# Mutating a nanobody against a glycoside hydrolase family 81 protein

The target is a glycoside hydrolase family 81 protein from Mycenaceae, possibly one domain of it: MYTNPPTFCPNMRFTIFASALFAAVGLVHAADDRLLFTIPAGDSMDKFTADFTDACTNWQPALDQGLTFVEALVEPGDFSGKNADTEAKIVCSFTDGTTIETFTNDVAASLGATPA

The starting nanobody, numbered sequentially along its chain: QVQLQESGGGLVQPGGSLRLSCAASGSLSNVNGVGWYRQPPGKQREWVATIYRGSLTNYADSVKGRFAISRDNAKNTVYLQMNDLKPEDTAVYYCNAIIGGSHSWGQGTQVTVSS

Predicted complex (target, then binder):
């Protein structure tokens, strides 16, 4: 009784259950978490990107809580695509396995970046 | 590169205070942060406190309200004021400077809190 090709069954609910429901914290976080900041005076965008990425991935308050790194994002420019040399949209986030917690404001402040 | 030298460790009774110093041989103006870490006997090194370029400070939960980190840029020195010390604070204390993703470590200073 093989009216269904094998290709239909398999991947489905197992992959969806394990990956999509609980490991898919990123899917739950599909909302835009980017915040707009002015980079520190005197920094190039490349330097700020390296500093923010390093500060975020090694963010001791998050690591001390046992959180796992999720994302360090730096996108030059504002939400209209302007000011790419002085402003950036940024995210720093971690997870406890079920919830995303952002540290974007604190990490930015630690580097001397200011909200735009 | 920045070279770091800790000082101010010693033996102190529970409830007592110490101030640790982390002196830098180079300018701290390009350093993204200076942190204190400690290694208790037989345990892994653990984070204590950090002061960042933007003057933000962060503390581990175990030391909040008892320890205070500060910086004197003129002296290229970071301080850790430790108050209400407990036997659990006994460790070798290390300072660490963060420079463009690289870490520079001092040699450590022993703090012993014992009756």
């Amino acid at each position: 009784m093989y009216t269904n090709p094998p290709t239909f069954c398999p991947n489905m609910r197992f992959t969806i259950f394990a990956s999509a429901l609980f490991a898919a914290v990123g899917l739950v976080h599909a909302a835009d978490d980017r915040l707009l900041f002015t980079i520190p005076a005197g920094d190039s965008m490349d330097k700020f990107t390296a500093d923010f990425t390093d500060a975020c991935t090694n963010w001791q308050p998050a690591l001390d809580q046992g959180l796992t790194f999720v994302e360090a994002l730096v996108e030059p420019g504002d939400f209209s695509g302007k000011n790419a040399d002085t402003e950036a949209k940024i995210v720093c986030s971690f997870t406890d396995g079920t919830t995303i917690e952002t540290f974007t404001n604190d990490v930015a402040a630690s580097l001397g970046a200011t909200p735009a | 590169q920045v070279q770091l030298q800790e000082s101010g460790g010693g033996l102190v009774q529970p409830g007592g205070s110490l101030r640790l110093s982390c002196a830098a041989s180079g300018s701290l103006s390009n350093v993204n942060g200076v942190g204190w870490y400690r290694q208790p006997p037989g345990k892994q090194r653990e984070w204590v406190a950090t002061i960042y370029r933007g003057s933000l400070t962060n503390y581990a939960d175990s030391v909040k309200g008892r320890f205070a980190i500060s910086r004197d840029n003129a002296k290229n020195t970071v301080y850790l004021q430790m108050n209400d010390l407990k036997p659990e604070d006994t460790a070798v204390y290390y300072c660490n400077a963060i420079i463009g993703g690289s870490h520079s470590w001092g040699q450590g200073t022993q703090v012993t809190v014992s009756s």

The structures and all effects on binding come from a prediction model, so they are plausible estimates rather than measurements.

## Round 1: What does Asn32→Thr do?

The binder's Asn32, in CDR1, hydrogen-bonds to the target's Asp51 and rests against its Leu111. The predicted effect is strongly negative, and no reliable binding pose emerges. Asparagine probably helps anchor this particular design. The starting sequence remains the parent, the best design so far.

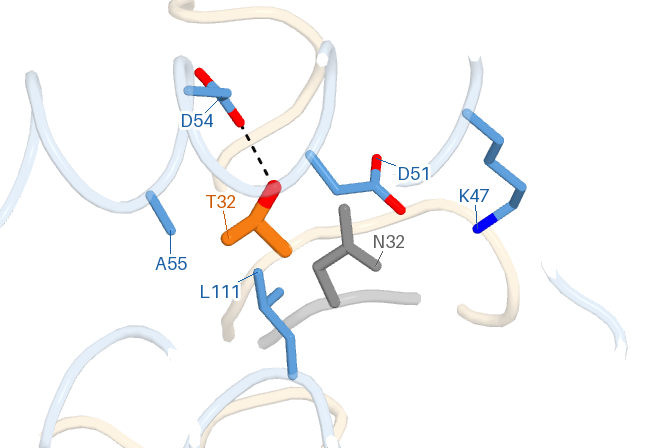
Asn32→Thr near the target's Asp51 and Leu111, with the old side chain gray, the new one orange and target residues blue. Throughout, dashed lines are the polar contacts of just the one model drawn; the discussion ignores those that don't recur across predictions.

## Round 2: How do Asn32→Ser, Arg53→Lys and Gly100→Tyr fare together?

Besides Asn32, this alters CDR3's Gly100, which grazes the target's Asp51, and CDR2's Arg53, which forms a salt bridge with the target's Asp43, hydrogen-bonds to its Leu111 backbone and sits near its like-charged Lys47.

The result is a large predicted loss, without a credible pose. Lysine keeps the charge but offers fewer hydrogen bonds than arginine, though any of the mutations could be responsible.

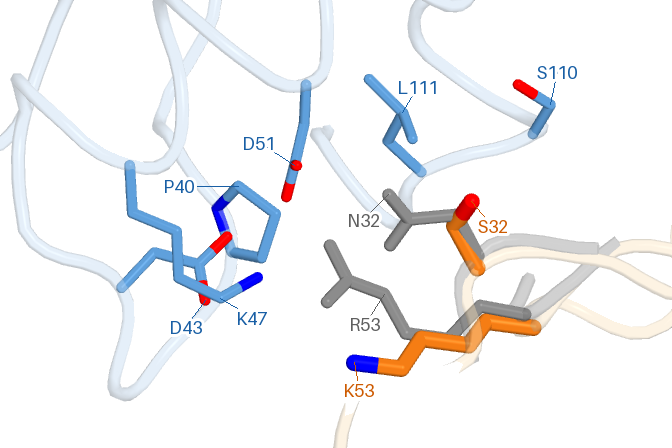
Arg53→Lys and Asn32→Ser, overlaid on the parent's pose near the target's Asp43, Asp51 and Leu111.

## Round 3: What about Arg53→Thr, Asn58→Ile and Gly100→Tyr?

Arg53 and Gly100 change again, along with the binder's Asn58, a CDR2 residue lying against the target's Pro61. The calculation strongly disfavors the set and finds no convincing placement. Threonine cannot form a salt bridge, which may contribute, and the parent stands.

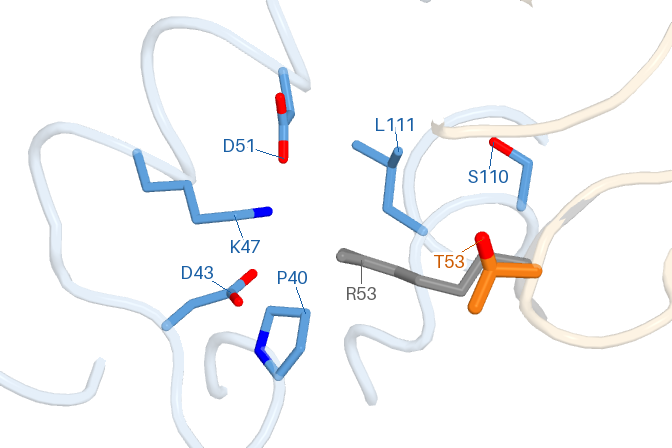
Arg53→Thr, overlaid on the parent's pose near the target's Asp43 and Leu111.

## Round 4: What follows from Gly54→Ala?

In CDR2, Gly54 makes a backbone-to-backbone hydrogen bond with the target's Ser110. The mutation is expected to enhance affinity, and this variant becomes the parent.

Alanine keeps the bond and adds packing against Ser110, although the binder's Leu56 loses touch with the target's Asp106. The methyl group probably fills a little space beside the helix and may steady the loop.

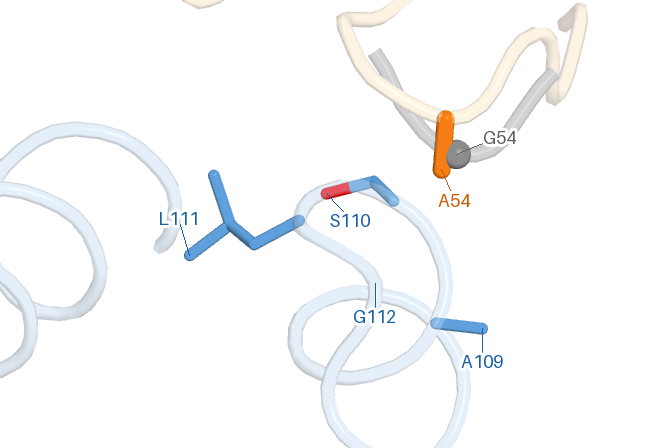
Gly54→Ala beside the target's Ser110 and Leu111.

## Round 5: What comes of Asn32→Tyr, Thr50→Gly and Arg53→Tyr?

In this parent, Asn32 touches the target's Asp51 and Leu111, while Arg53 pairs with both Asp43 and Asp51. Thr50, in CDR2, has no consistent contact.

The variant is expected to be a much weaker binder and cannot be placed with confidence. Two bulky, neutral rings may suit this acidic patch poorly, but the mutations cannot be judged separately.

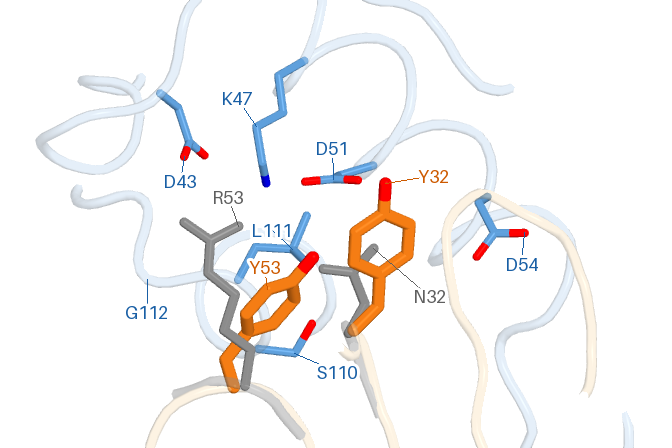
Arg53→Tyr and Asn32→Tyr, overlaid on the parent's pose near the target's Asp43, Asp51 and Leu111.

## Round 6: How does Ile99→Asp fare?

Ile99, in CDR3, makes no lasting contact with the target. The mutation brings a predicted gain and is carried forward. Asp99 has no stable partner here either, so the contacts do not explain the result.

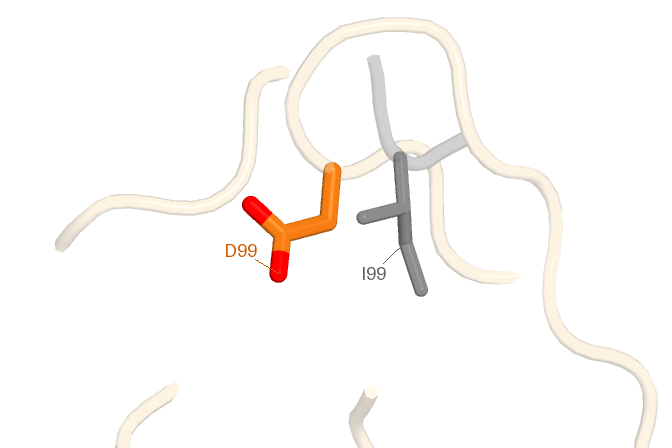
Ile99→Asp, with no target residue close enough to draw.

## Round 7: What do Arg53→Tyr, Leu56→Arg and Gly101→Leu do?

Arg53 now engages the target's Asp43, Asp51, Ser110 and Leu111. CDR2's Leu56 leans on Ser110, and CDR3's Gly101 brushes the target's Asp54.

The set is expected to reduce affinity sharply and yields no dependable pose. An arginine at 56 apparently cannot make up for what is lost, though crowding at 101 could also matter.

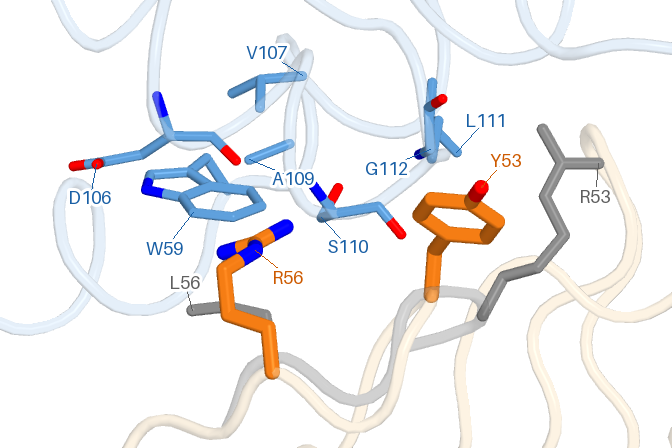
Arg53→Tyr and Leu56→Arg, overlaid on the parent's pose near the target's Trp59, Ser110 and Leu111.

## Round 8: What happens with Arg53→Gly alone?

This removes the side chain that pairs with the target's Asp43 and Asp51. The predicted effect is strongly negative, with no trustworthy pose left.

Here the loss belongs to position 53 alone. Arginine's long reach and positive charge probably anchor CDR2 to the two aspartates, which fits the earlier losses involving this residue.

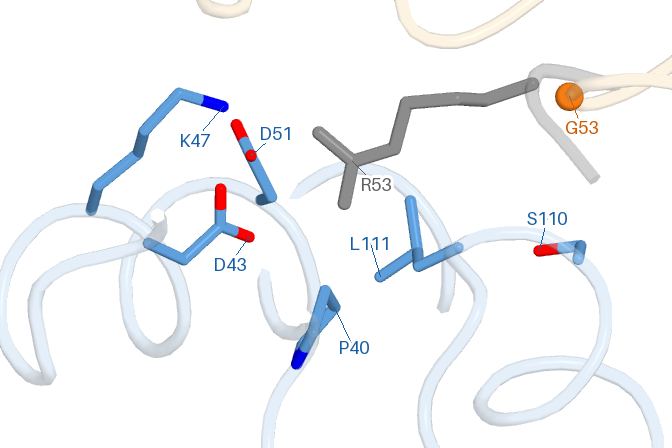
Arg53→Gly, overlaid on the parent's pose near the target's Asp43, Asp51 and Leu111.

## Round 9: What is the effect of Ile98→Arg?

Ile98, in CDR3, only skims the target's Asp54. Predicted affinity is essentially unchanged, so the parent stays.

Arg98 forms a salt bridge with Asp54 and packs against the target's Asn58, but the binder's Asp99 now lies near the like-charged target Asp51. Attraction and repulsion may roughly cancel.

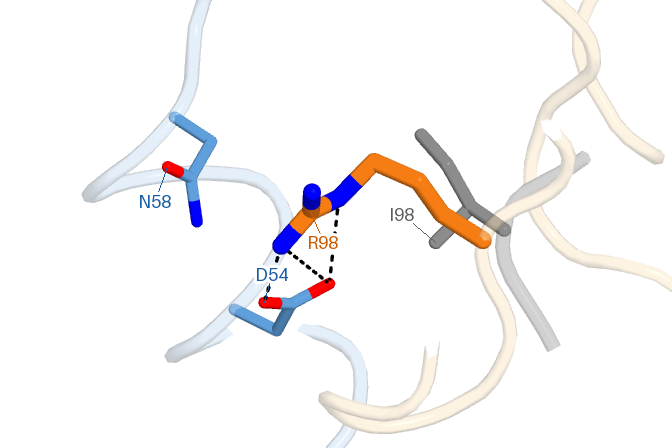
Ile98→Arg beside the target's Asp54 and Asn58.

## Round 10: How does His103→Val turn out?

CDR3's His103 makes only glancing contact with the target's Asp54 and Asn58. The mutation causes a large predicted loss, and the model no longer settles on a pose. Such light contacts hardly explain this, so histidine may instead support the loop's shape.

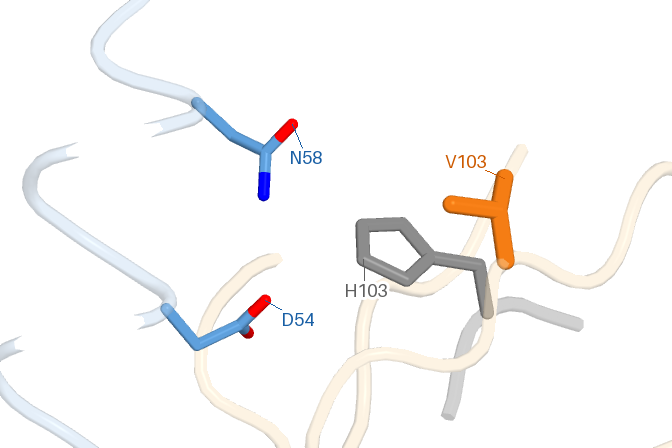
His103→Val near the target's Asp54 and Asn58.

## Round 11: What about Arg53→Ser, Asn58→Leu and Gly101→Tyr?

These replace the binder's partner for the target's Asp43 and Asp51, its contact with Pro61, and the glycine next to the target's Asp54. The trio is heavily disfavored by the calculation, and its placement is uncertain. Losing Arg53 may be enough, so little is learned about the other two positions.

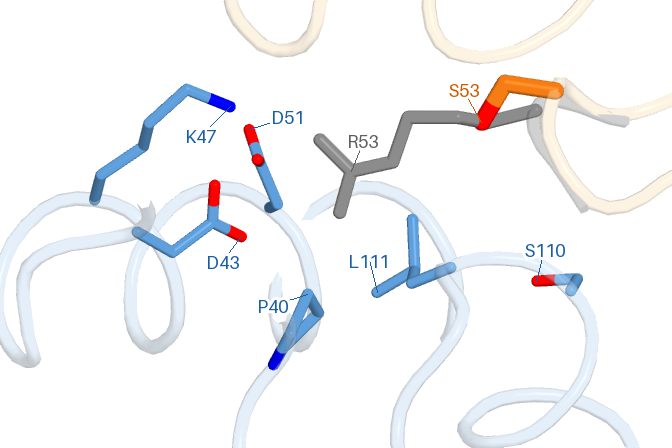
Arg53→Ser, overlaid on the parent's pose near the target's Asp43 and Asp51.

## Round 12: What do Asn58→Ile and Gly101→Ala do as a pair?

The binder's Asn58 rests on the target's Pro61, and Gly101 just reaches the target's Asp54. The pair is expected to reduce affinity greatly, again without a reliable pose, and is dropped.

Arg53 is intact this time. Branched isoleucine may fit poorly against Pro61, or CDR3 may need glycine's flexibility at 101.

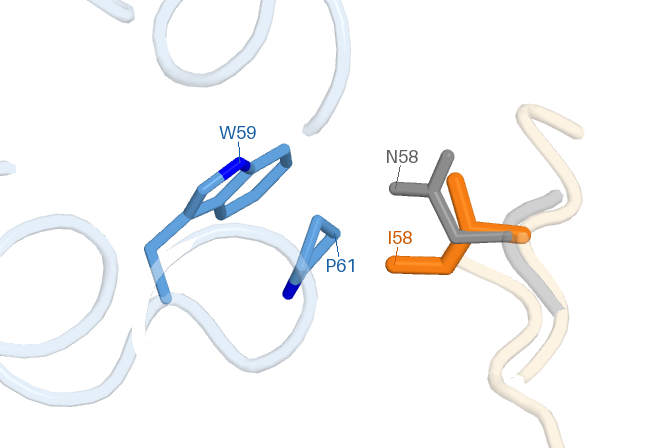
Asn58→Ile, overlaid on the parent's pose near the target's Trp59 and Pro61.

## Round 13: How do Leu28→Ile, Asn32→Thr and Ile98→Arg combine?

CDR1's Leu28 has no regular target contact. Asn32 touches the target's Asp51 and Leu111, and Ile98 grazes its Asp54. The predicted effect is positive, and all three mutations enter the parent.

Ile28 still has no steady partner, while Thr32 trades the Asp51 contacts for packing on the target's Ala55 and keeps Leu111. Arg98 repeats its round 9 contacts, with Asp99 again near Asp51. No single mutation can take the credit, but the contrast with round 1 suggests that threonine's value depends on the surrounding sequence.

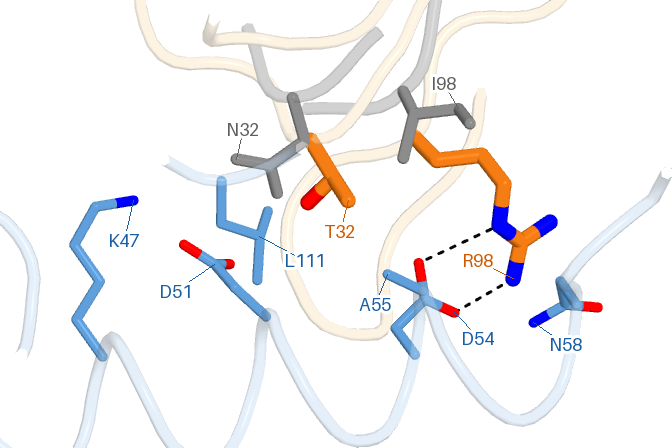
Asn32→Thr and Ile98→Arg near the target's Asp54, Ala55, Asn58 and Leu111.

## Round 14: What follows from Leu56→Ile and Gly100→Asn?

Leu56 lies against the target's Ser110, and Gly100 now hydrogen-bonds through its backbone to the target's Asp51. The variant is expected to be a far weaker binder, so the parent is kept.

Ile56 shifts to the target's Ala109, and Asn100 loses the hydrogen bond, merely brushing Lys47 and Asp51. A side chain at 100 may prevent the backbone's close approach, although the mutation is not tested alone.

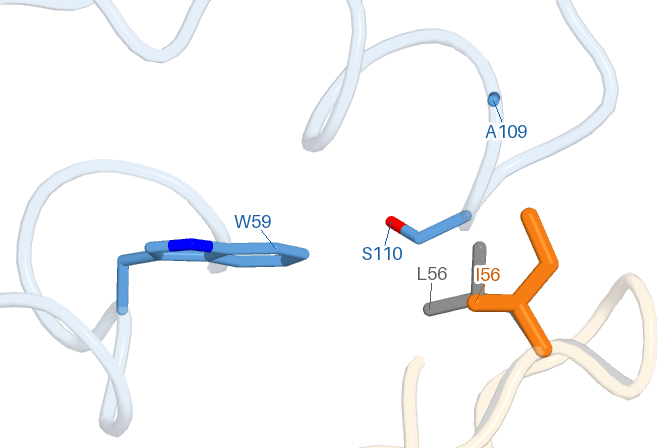
Leu56→Ile near the target's Trp59, Ala109 and Ser110.

## Round 15: What comes of Gly33→Ser and Leu56→Ile?

Gly33, in CDR1, has no persistent target contact, while Leu56 touches the target's Ser110. The calculation favors the pair, giving a new parent.

Ile56 stays on Ser110, and Ser33 makes no steady contact. The binder's Asn30 gains a backbone hydrogen bond to the target's Lys47 and Arg98 packs on the target's Asp54, while Arg53 stops packing on Leu111. The loops may be settling differently, through either mutation. Since Ile56 is tolerated here, Gly100→Asn is the likelier cause of the previous loss.

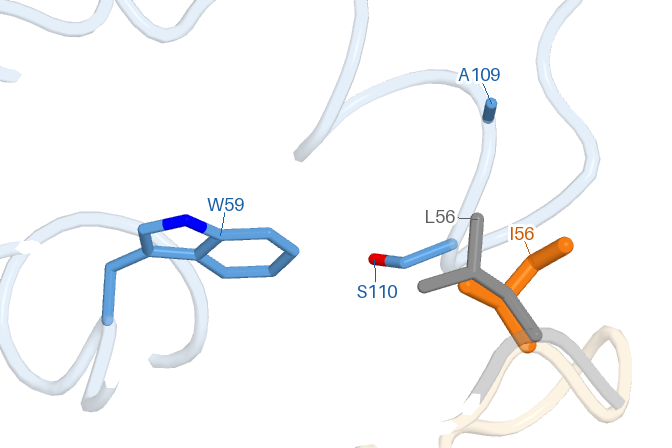
Leu56→Ile beside the target's Trp59, Ala109 and Ser110.

## Round 16: What does Ser102→Lys do?

Ser102, in CDR3, has no sustained contact with the target. The predicted effect is about neutral, and the parent stays. Lys102 also finds no partner, suggesting that added positive charge does little unless it reaches an acidic residue.

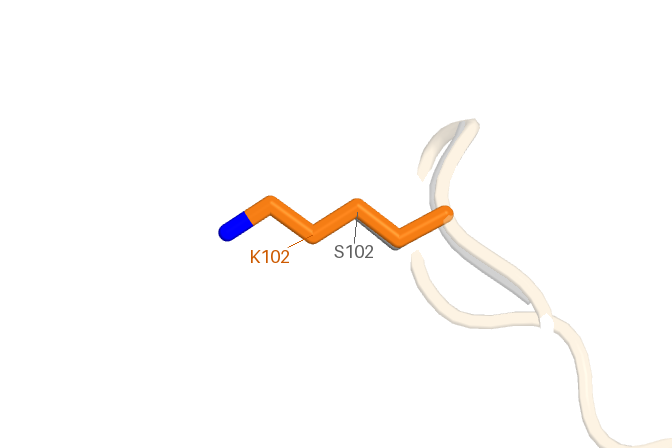
Ser102→Lys, with no target residue near enough to show.

## The best design and what the target wants

The best design comes from round 15 and carries Leu28→Ile, Asn32→Thr, Gly33→Ser, Gly54→Ala, Leu56→Ile, Ile98→Arg and Ile99→Asp. Its interface is confidently modelled, and it is expected to be a much stronger binder than the start.

Its sequence: QVQLQESGGGLVQPGGSLRLSCAASGSISNVTSVGWYRQPPGKQREWVATIYRASITNYADSVKGRFAISRDNAKNTVYLQMNDLKPEDTAVYYCNARDGGSHSWGQGTQVTVSS

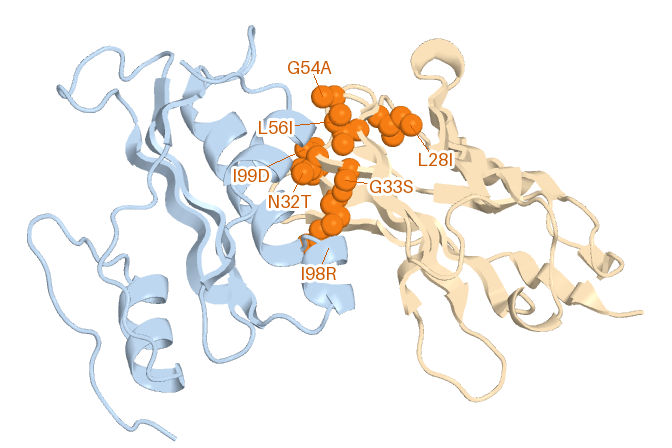
The final complex, with the target pale blue, the binder pale orange and side chains that differ from the start as orange spheres.

The predictions favor a binder that meets the target's aspartates with well-placed positive charges and hydrogen bonds. Arginine at 53 has the clearest support, pairing with the target's Asp43 and Asp51. In the final model Arg98 pairs with Asp54, and Thr32 packs on Ala55 and hydrogen-bonds to Asp51. The backbones of Gly100 and Gly101 bond to Asp51 and Asp54. The target's Lys47 forms a salt bridge with the binder's Asp99, despite that residue's closeness to Asp51, and a hydrogen bond with Asn30's backbone.

Around the target's Ser110 and Leu111, the calculation favors snug packing, with a small alanine at 54 and an aliphatic residue at 56. The binder's Tyr52 covers the target's Trp59 and Ser110, and framework Trp47 covers Gln60, Pro61 and Asp64, though neither aromatic is varied.

The predictions argue against replacing Arg53 or exchanging His103 for valine. Side chains at 100 or 101 and hydrophobic replacements for the binder's Asn58 also look unfavorable, but these appear only in combinations. Position 32 depends on context, so any mutation there is best judged together with the rest of the design.